# Side-chain swaps in a minibinder against a Streptobacillus moniliformis protein

The target was the conserved phage C-terminal domain-containing protein from Streptobacillus moniliformis.

Target sequence: MDNKEIIQKIIDYLNEKTNKIFRAKTKATIGFINARLKDKYTLEDFYLVIDTKVEDWKNDRVMNKYLRPSTLFNPTNFENYLNEGLEKRKIEKEVEEIRKEFKKEGWEEW

Starting minibinder, 86 residues: QDDESVTFEFRYTYEAPDPEVDRRAKREFLEEVLDELSDGLEDVYRERRAAARNGGVRPLKLESVTMSKSDEGDGRKTLDVRVEFR

Backbone model:
């Protein structure tokens, strides 16, 4: 897949989730995304970062303005936000395991 | 220090005059437990990240789930759920 196509998909996803209009051809934006791709991060990693921070900041009157490429995709923030998203997925997995434990203990009979 | 285990405890005391009321009370309580566990784990990670100076926050791993039910001796029942992460 061409890097230009990957960048366009990332920006399209960000725009869809934030209801904003960022340009995929901005040099700074391309630079942030290409640097993360060189670090071996995937398209799905970008989607997780976007989802994670949109959930946190979309309805926050102060933080909403930081839903932008220069914040989300700089190297320090990207790594931190990706780890936050991975933590949320791990929490979801652990909660599901606990739900299975409730079913196994026969909570309907309990 | 933030390297300790994390324990969540939930207790609910209720009257259950018939089996259908009992089943519904248990179901509602356990769903609330799951919701509060999700919120509580997010809070633990947030606090540990805010306190971290030099490193990331280690992942928590589910260690145990303990569920018990007891009679109060006056017609009420008590449900206890204990969840431990390390």

All structures and binding outcomes described here were predicted by computation, and none was measured in an assay.

## Trial 1: L30A and E31D

With L30A and E31D in its first helix, the binder outperformed the starting design in silico and became the incumbent. Alanine kept leucine's contact with target F102 but lost W107, while aspartate preserved the salt bridge to target R99 despite lying near the like-charged E108. Binder R27 gained a backbone-to-backbone hydrogen bond with target W107, and the backbone of binder L62 bonded to target E94. The shorter side chains may have let the binder settle closer, though neither swap was tested alone.

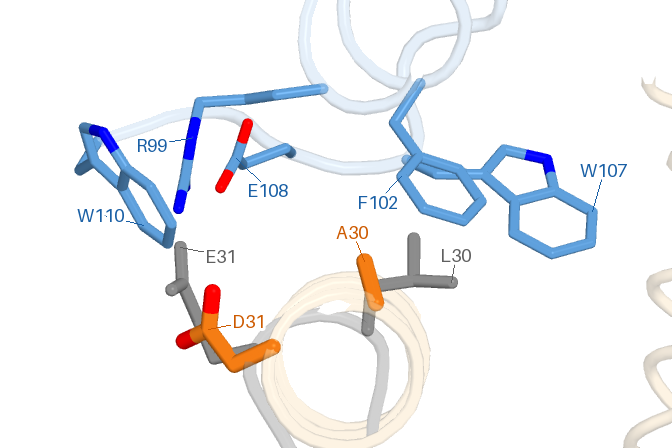
L30A and E31D with target R99, F102, W107, E108 and W110, showing old side chains in gray, new ones in orange and target residues in blue. Here and below, any dashes link polar atoms that lie close in one sampled model; the description keeps to bonds found in a majority of the models.

## Trial 2: D31P and L62M

D31P in the helix and L62M in the second strand left predicted binding about the same, and the incumbent stayed. Proline gave up the salt bridge to target R99 but also removed a negative charge near target E108, changes that may have offset each other. Methionine reproduced leucine's contacts with target E94 and I98.

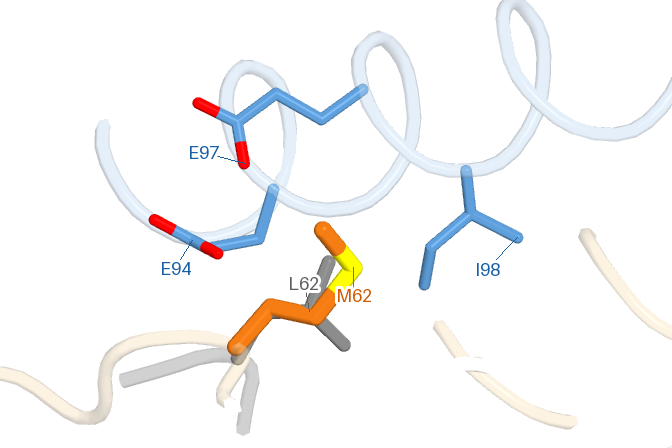
L62M with target E94, E97 and I98.

## Trial 3: L34V and E42D

The helix swaps L34V and E42D were predicted to diminish binding. Binder L34 had rested against target V95, I98, R99 and F102, and valine no longer reached I98. Aspartate at 42 only grazed target K88 and I91, whereas glutamate had leaned on I91. Both side chains were probably too short to cover this hydrophobic stretch.

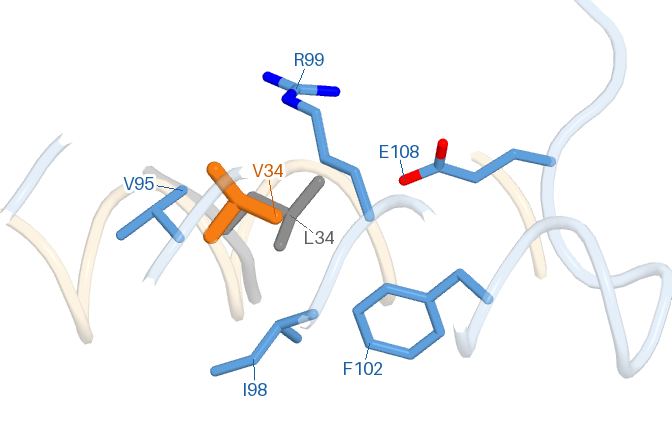
L34V with target V95, I98, R99, F102 and E108.

## Trial 4: Q1N and D43E

Q1N at the binder's N terminus and D43E in its helix made no appreciable difference in silico and were not kept. Neither position held a lasting contact with the target before or after these conservative swaps.

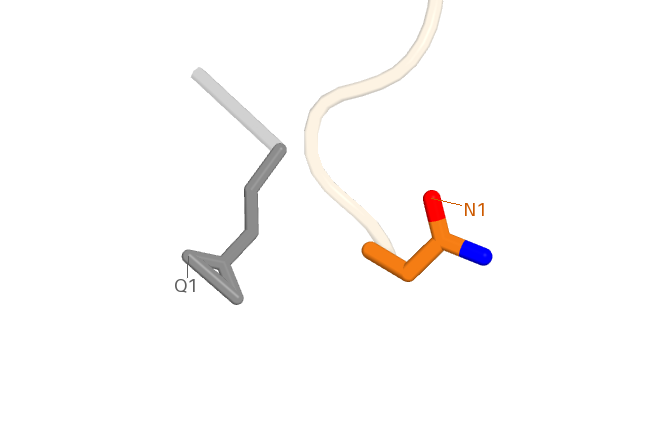
Q1N, with no target residue near enough to be drawn.

## Trial 5: L41I and Y45N

The design carrying L41I and Y45N in the helix was expected to be a weaker binder than the incumbent. Isoleucine at 41 still met target I91. Asparagine at 45 formed a hydrogen bond to target E87 but lost tyrosine's contact with I91, suggesting that a polar bond was a poor exchange for the ring's nonpolar surface.

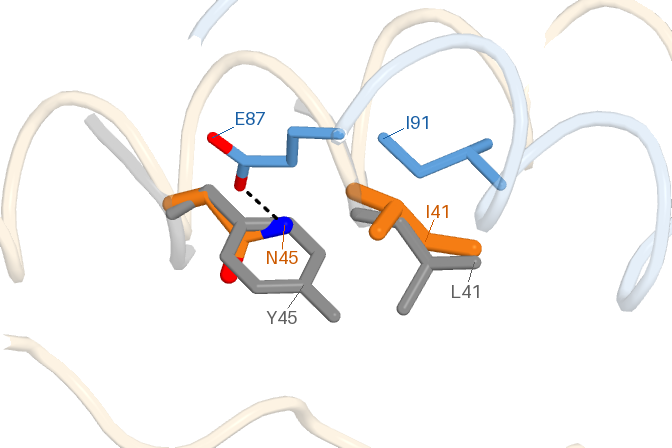
Y45N and L41I with target E87 and I91.

## Trial 6: L41I and F85A

Paired with F85A in the third strand, L41I underperformed the incumbent by a wide margin in silico. Contact with target I91 again survived, but alanine lost the ring's contact with target E94, which traded its hydrogen bond with the backbone of binder L62 for one with binder Y45. Removing the ring may have left a gap, although L41I could share the blame.

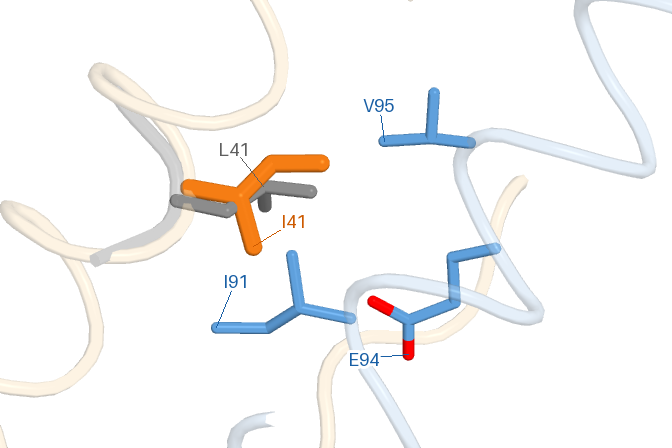
L41I with target I91, E94 and V95.

## Trial 7: L41F and L79Y

L41F in the helix and L79Y in the third strand were predicted to diminish binding sharply. Phenylalanine reached beyond target I91 to E94 and V95, and tyrosine stayed against target W107. The hydrogen bonding of target E94 shifted from binder L62 to binder Y45 and L60. The added contacts did not help, perhaps because the larger rings disturbed the fit.

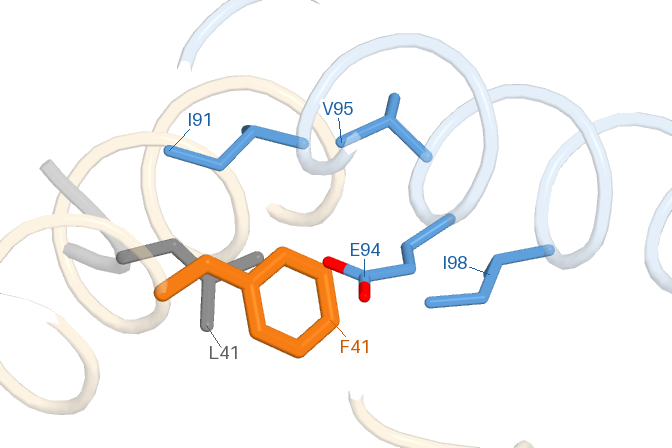
L41F with target I91, E94, V95 and I98.

## Trial 8: F29M and D80E

A variant with F29M in the helix and D80E in the third strand underperformed in silico. Binder F29 had lain against target W107, which methionine only brushed, and position 80 lost its faint contact with the same residue. The backbone hydrogen bonds of binder R27 and L62 also disappeared. An aromatic ring at 29 may help hold the target's tryptophan in place.

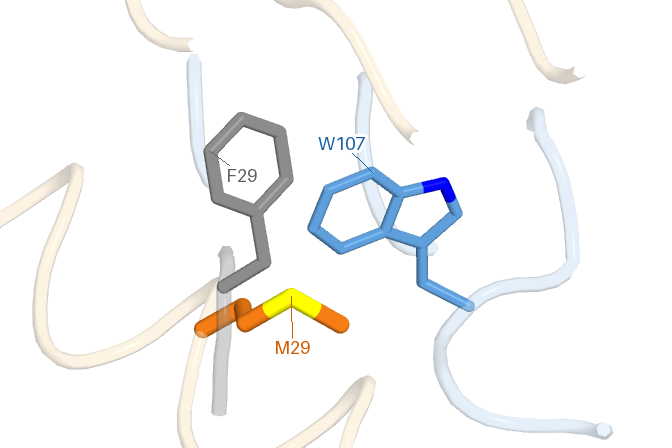
F29M with target W107.

## Trial 9: V33L and L34M

The neighboring helix swaps V33L and L34M were expected to give a much weaker binder. Position 33 still touched target F102, and methionine kept all of L34's partners. Binder M67 and K69 picked up target W110, while binder R27 lost its bond to target W107. Altered packing around F102 may have displaced the target's terminal loop.

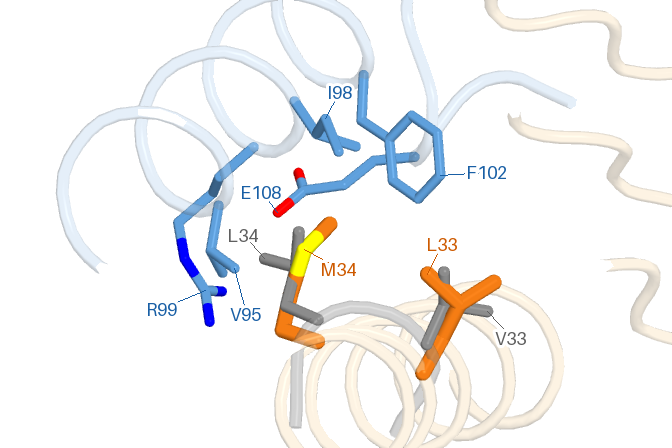
L34M and V33L with target V95, I98, R99, F102 and E108.

## Trial 10: L37F and L79V

Predicted binding diminished with L37F in the helix and L79V in the third strand. The new side chains retained their respective target partners, I98 and W107. However, the backbone hydrogen bonds of binder R27 and L62 were lost, as was the contact of binder E42 with target I91. New contacts elsewhere, including a bond from binder Y45 to target E94, apparently did not compensate.

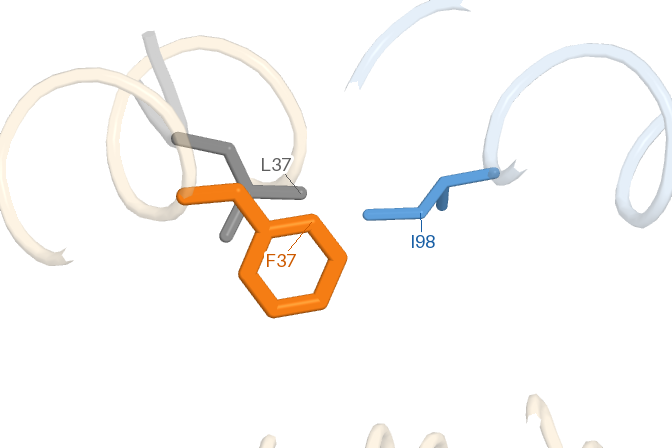
L37F with target I98.

## Trial 11: Y45E and F85Y

Together, Y45E in the helix and F85Y in the third strand underperformed the incumbent in silico. Glutamate at 45 lost target I91 and placed a negative charge beside target E87, a probable source of repulsion. Tyrosine at 85 hydrogen-bonded to target E94 where phenylalanine had rested against it, but binder L62 lost its own bond to E94, and binder L37 parted from target I98.

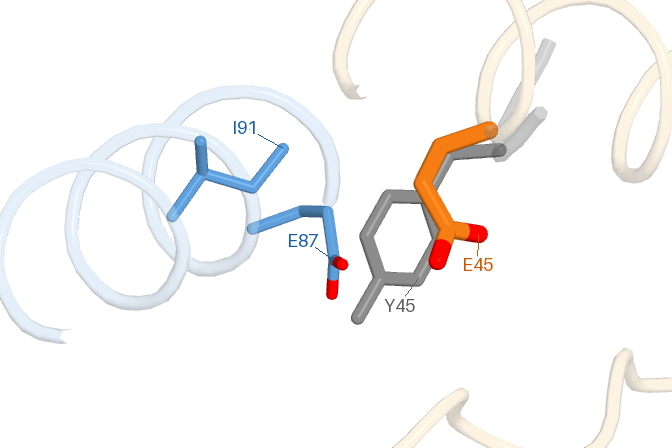
Y45E with target E87 and I91.

## Trial 12: K26E and L34Y

K26E and L34Y, both in the helix, were expected to make a weaker binder. Lysine had lain along target W107, whereas glutamate only skimmed target W110. Tyrosine kept leucine's partners, yet binder E42 lost target I91 and binder L62 lost its bond to target E94. Either reduced cover on W107 or extra bulk at 34 could have been responsible.

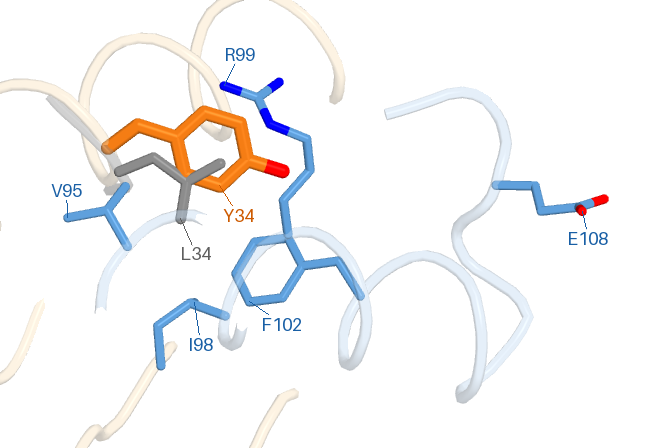
L34Y with target V95, I98, R99, F102 and E108.

## Trial 13: V33L and L34I

Combining V33L with L34I in the helix was predicted to diminish binding greatly. Leucine at 33 stayed on target F102, but the beta-branched isoleucine at 34 lost that contact. Binder R27 again lost its bond to target W107, while binder K26 formed new bonds to the same loop. This large drop and that of trial 9 shared V33L, which cast suspicion on it without isolating it.

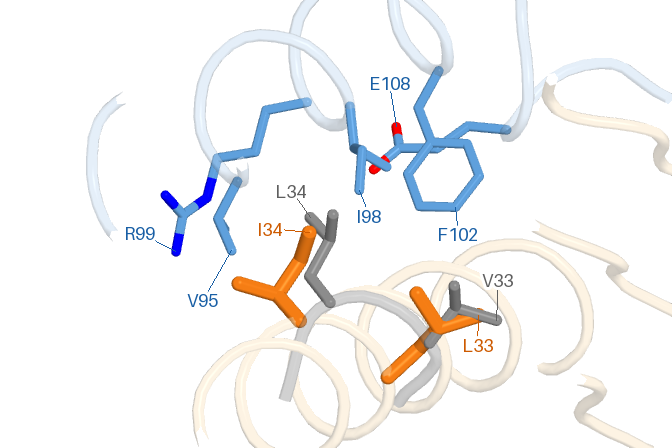
L34I and V33L with target V95, I98, R99, F102 and E108.

## Trial 14: K61E and M67F

The second-strand swaps K61E and M67F performed on a par with the incumbent in silico and were not retained. Lysine at 61 had scarcely reached target E94; glutamate formed a salt bridge with target K90 but sat near the like-charged E94, possibly cancelling the benefit. Phenylalanine at 67 met the same target residues as methionine: E101, F102, E105 and W107.

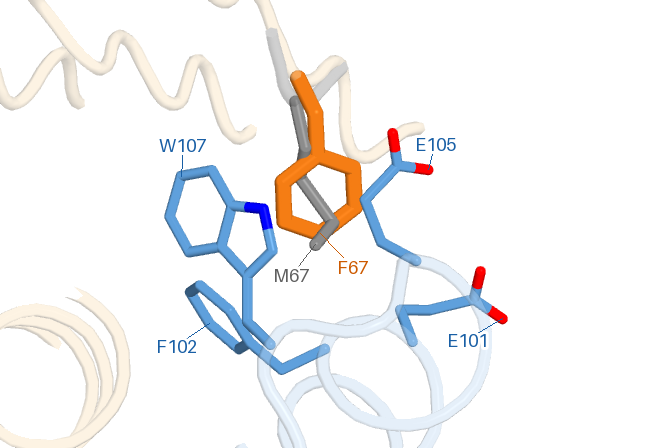
M67F with target E101, F102, E105 and W107.

## Trial 15: K26L and L41A

With the helix swaps K26L and L41A, the design was expected to be a far weaker binder. In the incumbent, these positions had touched target W107 and I91, toward opposite ends of the interface. The variant could not be placed reliably on the target, so its contacts offered no explanation.

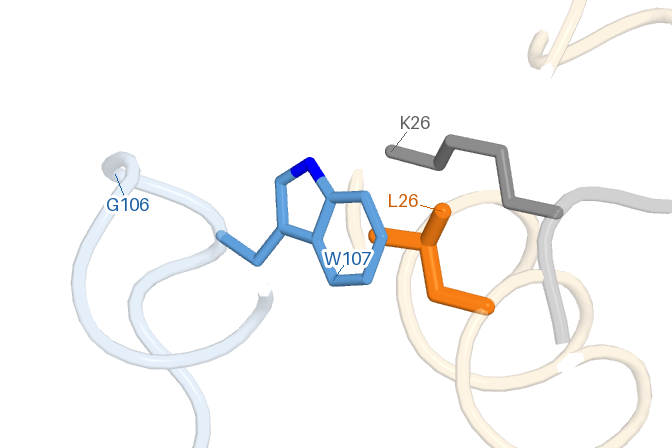
K26L with target G106 and W107.

## Trial 16: V65L and M67I

V65L and M67I in the second strand were predicted to boost binding, and this design became the incumbent. Leucine at 65 kept valine's contact with target I98 and extended to E101. Isoleucine at 67 preserved methionine's partners, and binder A30 gained a contact with target W107. The pair probably fitted the strand more snugly against the target helix, though their contributions could not be separated.

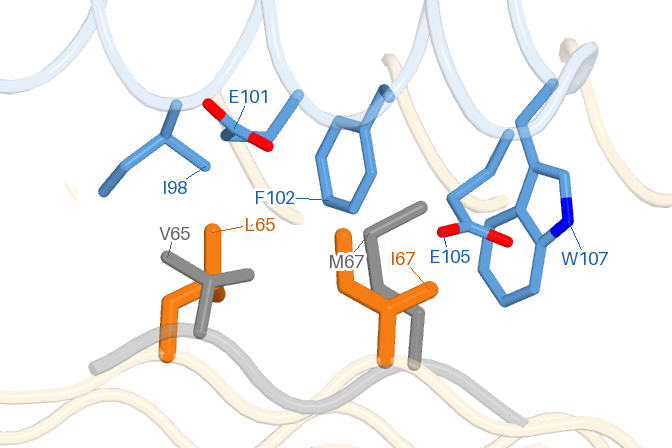
M67I and V65L with target I98, E101, F102, E105 and W107.

## Trial 17: Y45L and F85L

Y45L in the helix and F85L in the third strand underperformed the new incumbent in silico. Position 45 kept target I91 but exchanged E87 for E94, while position 85 moved from target E94 to I98. The binder as a whole sat differently, suggesting that one or both rings helped set its orientation in a way that leucine could not.

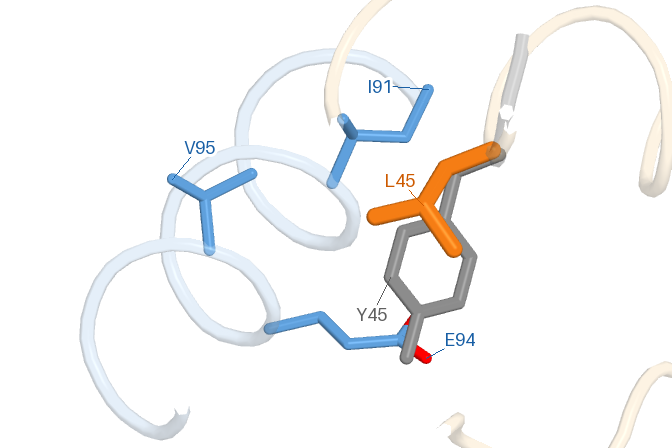
Y45L with target I91, E94 and V95, with the old binder superimposed on the new pose.

## Trial 18: K61D and L62K

The design with K61D and L62K in the second strand outperformed the incumbent in silico and replaced it. Aspartate gained a salt bridge to target K90 while lying near the like-charged E94. Lysine at 62 remained against target I98, presumably through its aliphatic stem, but lost the backbone bond to E94. K61E had formed the same bridge without a net gain in trial 14, so aspartate's shorter reach, the new lysine or the different neighbors at 65 and 67 may have mattered.

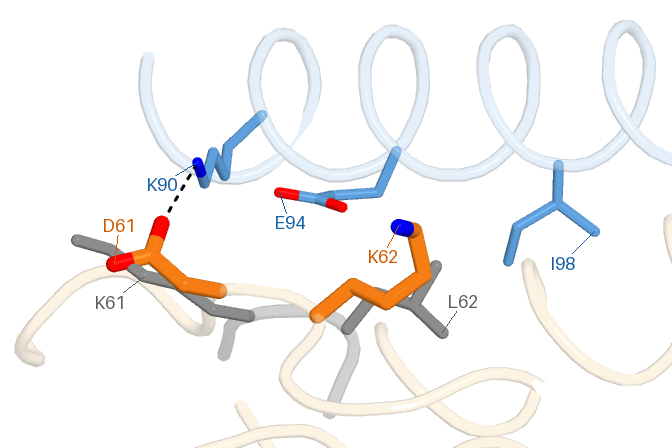
L62K and K61D with target K90, E94 and I98.

## Trial 19: D31E and N54D

Predicted binding was essentially unchanged by D31E in the helix and N54D in a loop, and neither was kept. Glutamate at 31 lost the salt bridge to target R99 and remained near target E108, while position 54 engaged the target in neither form. As in trial 2, the bridge appeared dispensable.

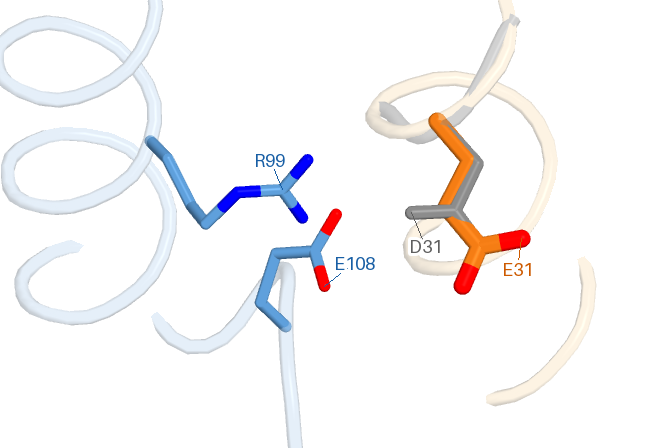
D31E with target R99 and E108.

## The design carrying L30A, E31D, K61D, L62K, V65L and M67I

The best design overall came from trial 18 and included the swaps from trials 1 and 16. It far outperformed the starting design in silico, and its interface was predicted with confidence.

Final sequence: QDDESVTFEFRYTYEAPDPEVDRRAKREFADEVLDELSDGLEDVYRERRAAARNGGVRPLDKESLTISKSDEGDGRKTLDVRVEFR

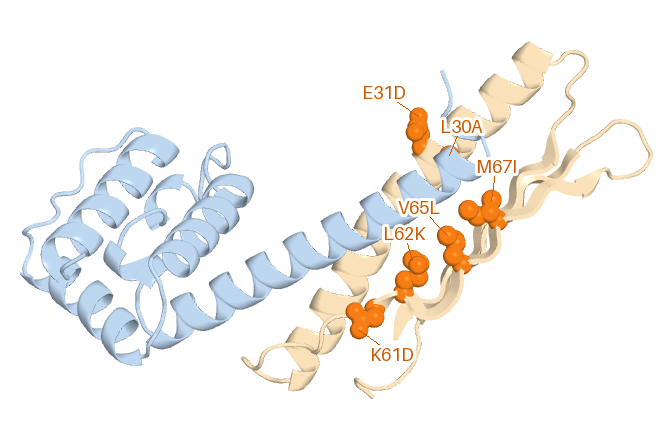
The whole final complex, with the target in pale blue, the binder in pale orange and side chains that differ from the start as orange spheres.

## What the predictions favored against this target

The predictions favored nonpolar cover along target I91, V95, I98 and F102, continuing onto W107 in the terminal loop. The binder's helix supplied this through leucines at 34, 37 and 41, a compact valine at 33 and a small alanine at 30, with leucine at 65 and isoleucine at 67 on the second strand. Binder K26, F29, L79 and V81 surrounded target W107, which also bonded to the backbone of binder R27. Toward the other end, tyrosine at 45 and phenylalanine at 85 were preferred against target E87, I91 and E94.

Among charged residues, the favored binder had aspartate at 61, facing target K90, alongside lysine at 62. Binder R49 paired with target E87 but was never varied, and the bridge from binder D31 to target R99 seemed to matter little.

The predictions disfavored designs that replaced the binder's leucines at 34, 37, 41 or 79, enlarged V33, removed the rings at 29, 45 or 85, gave up K26, or put an acid beside target E87. Because every trial changed two residues, these preferences were inferred from pairs of swaps. Taken together, they pointed to a close match in side-chain size and shape, since added bulk or extra hydrogen bonds did not reliably improve predicted binding.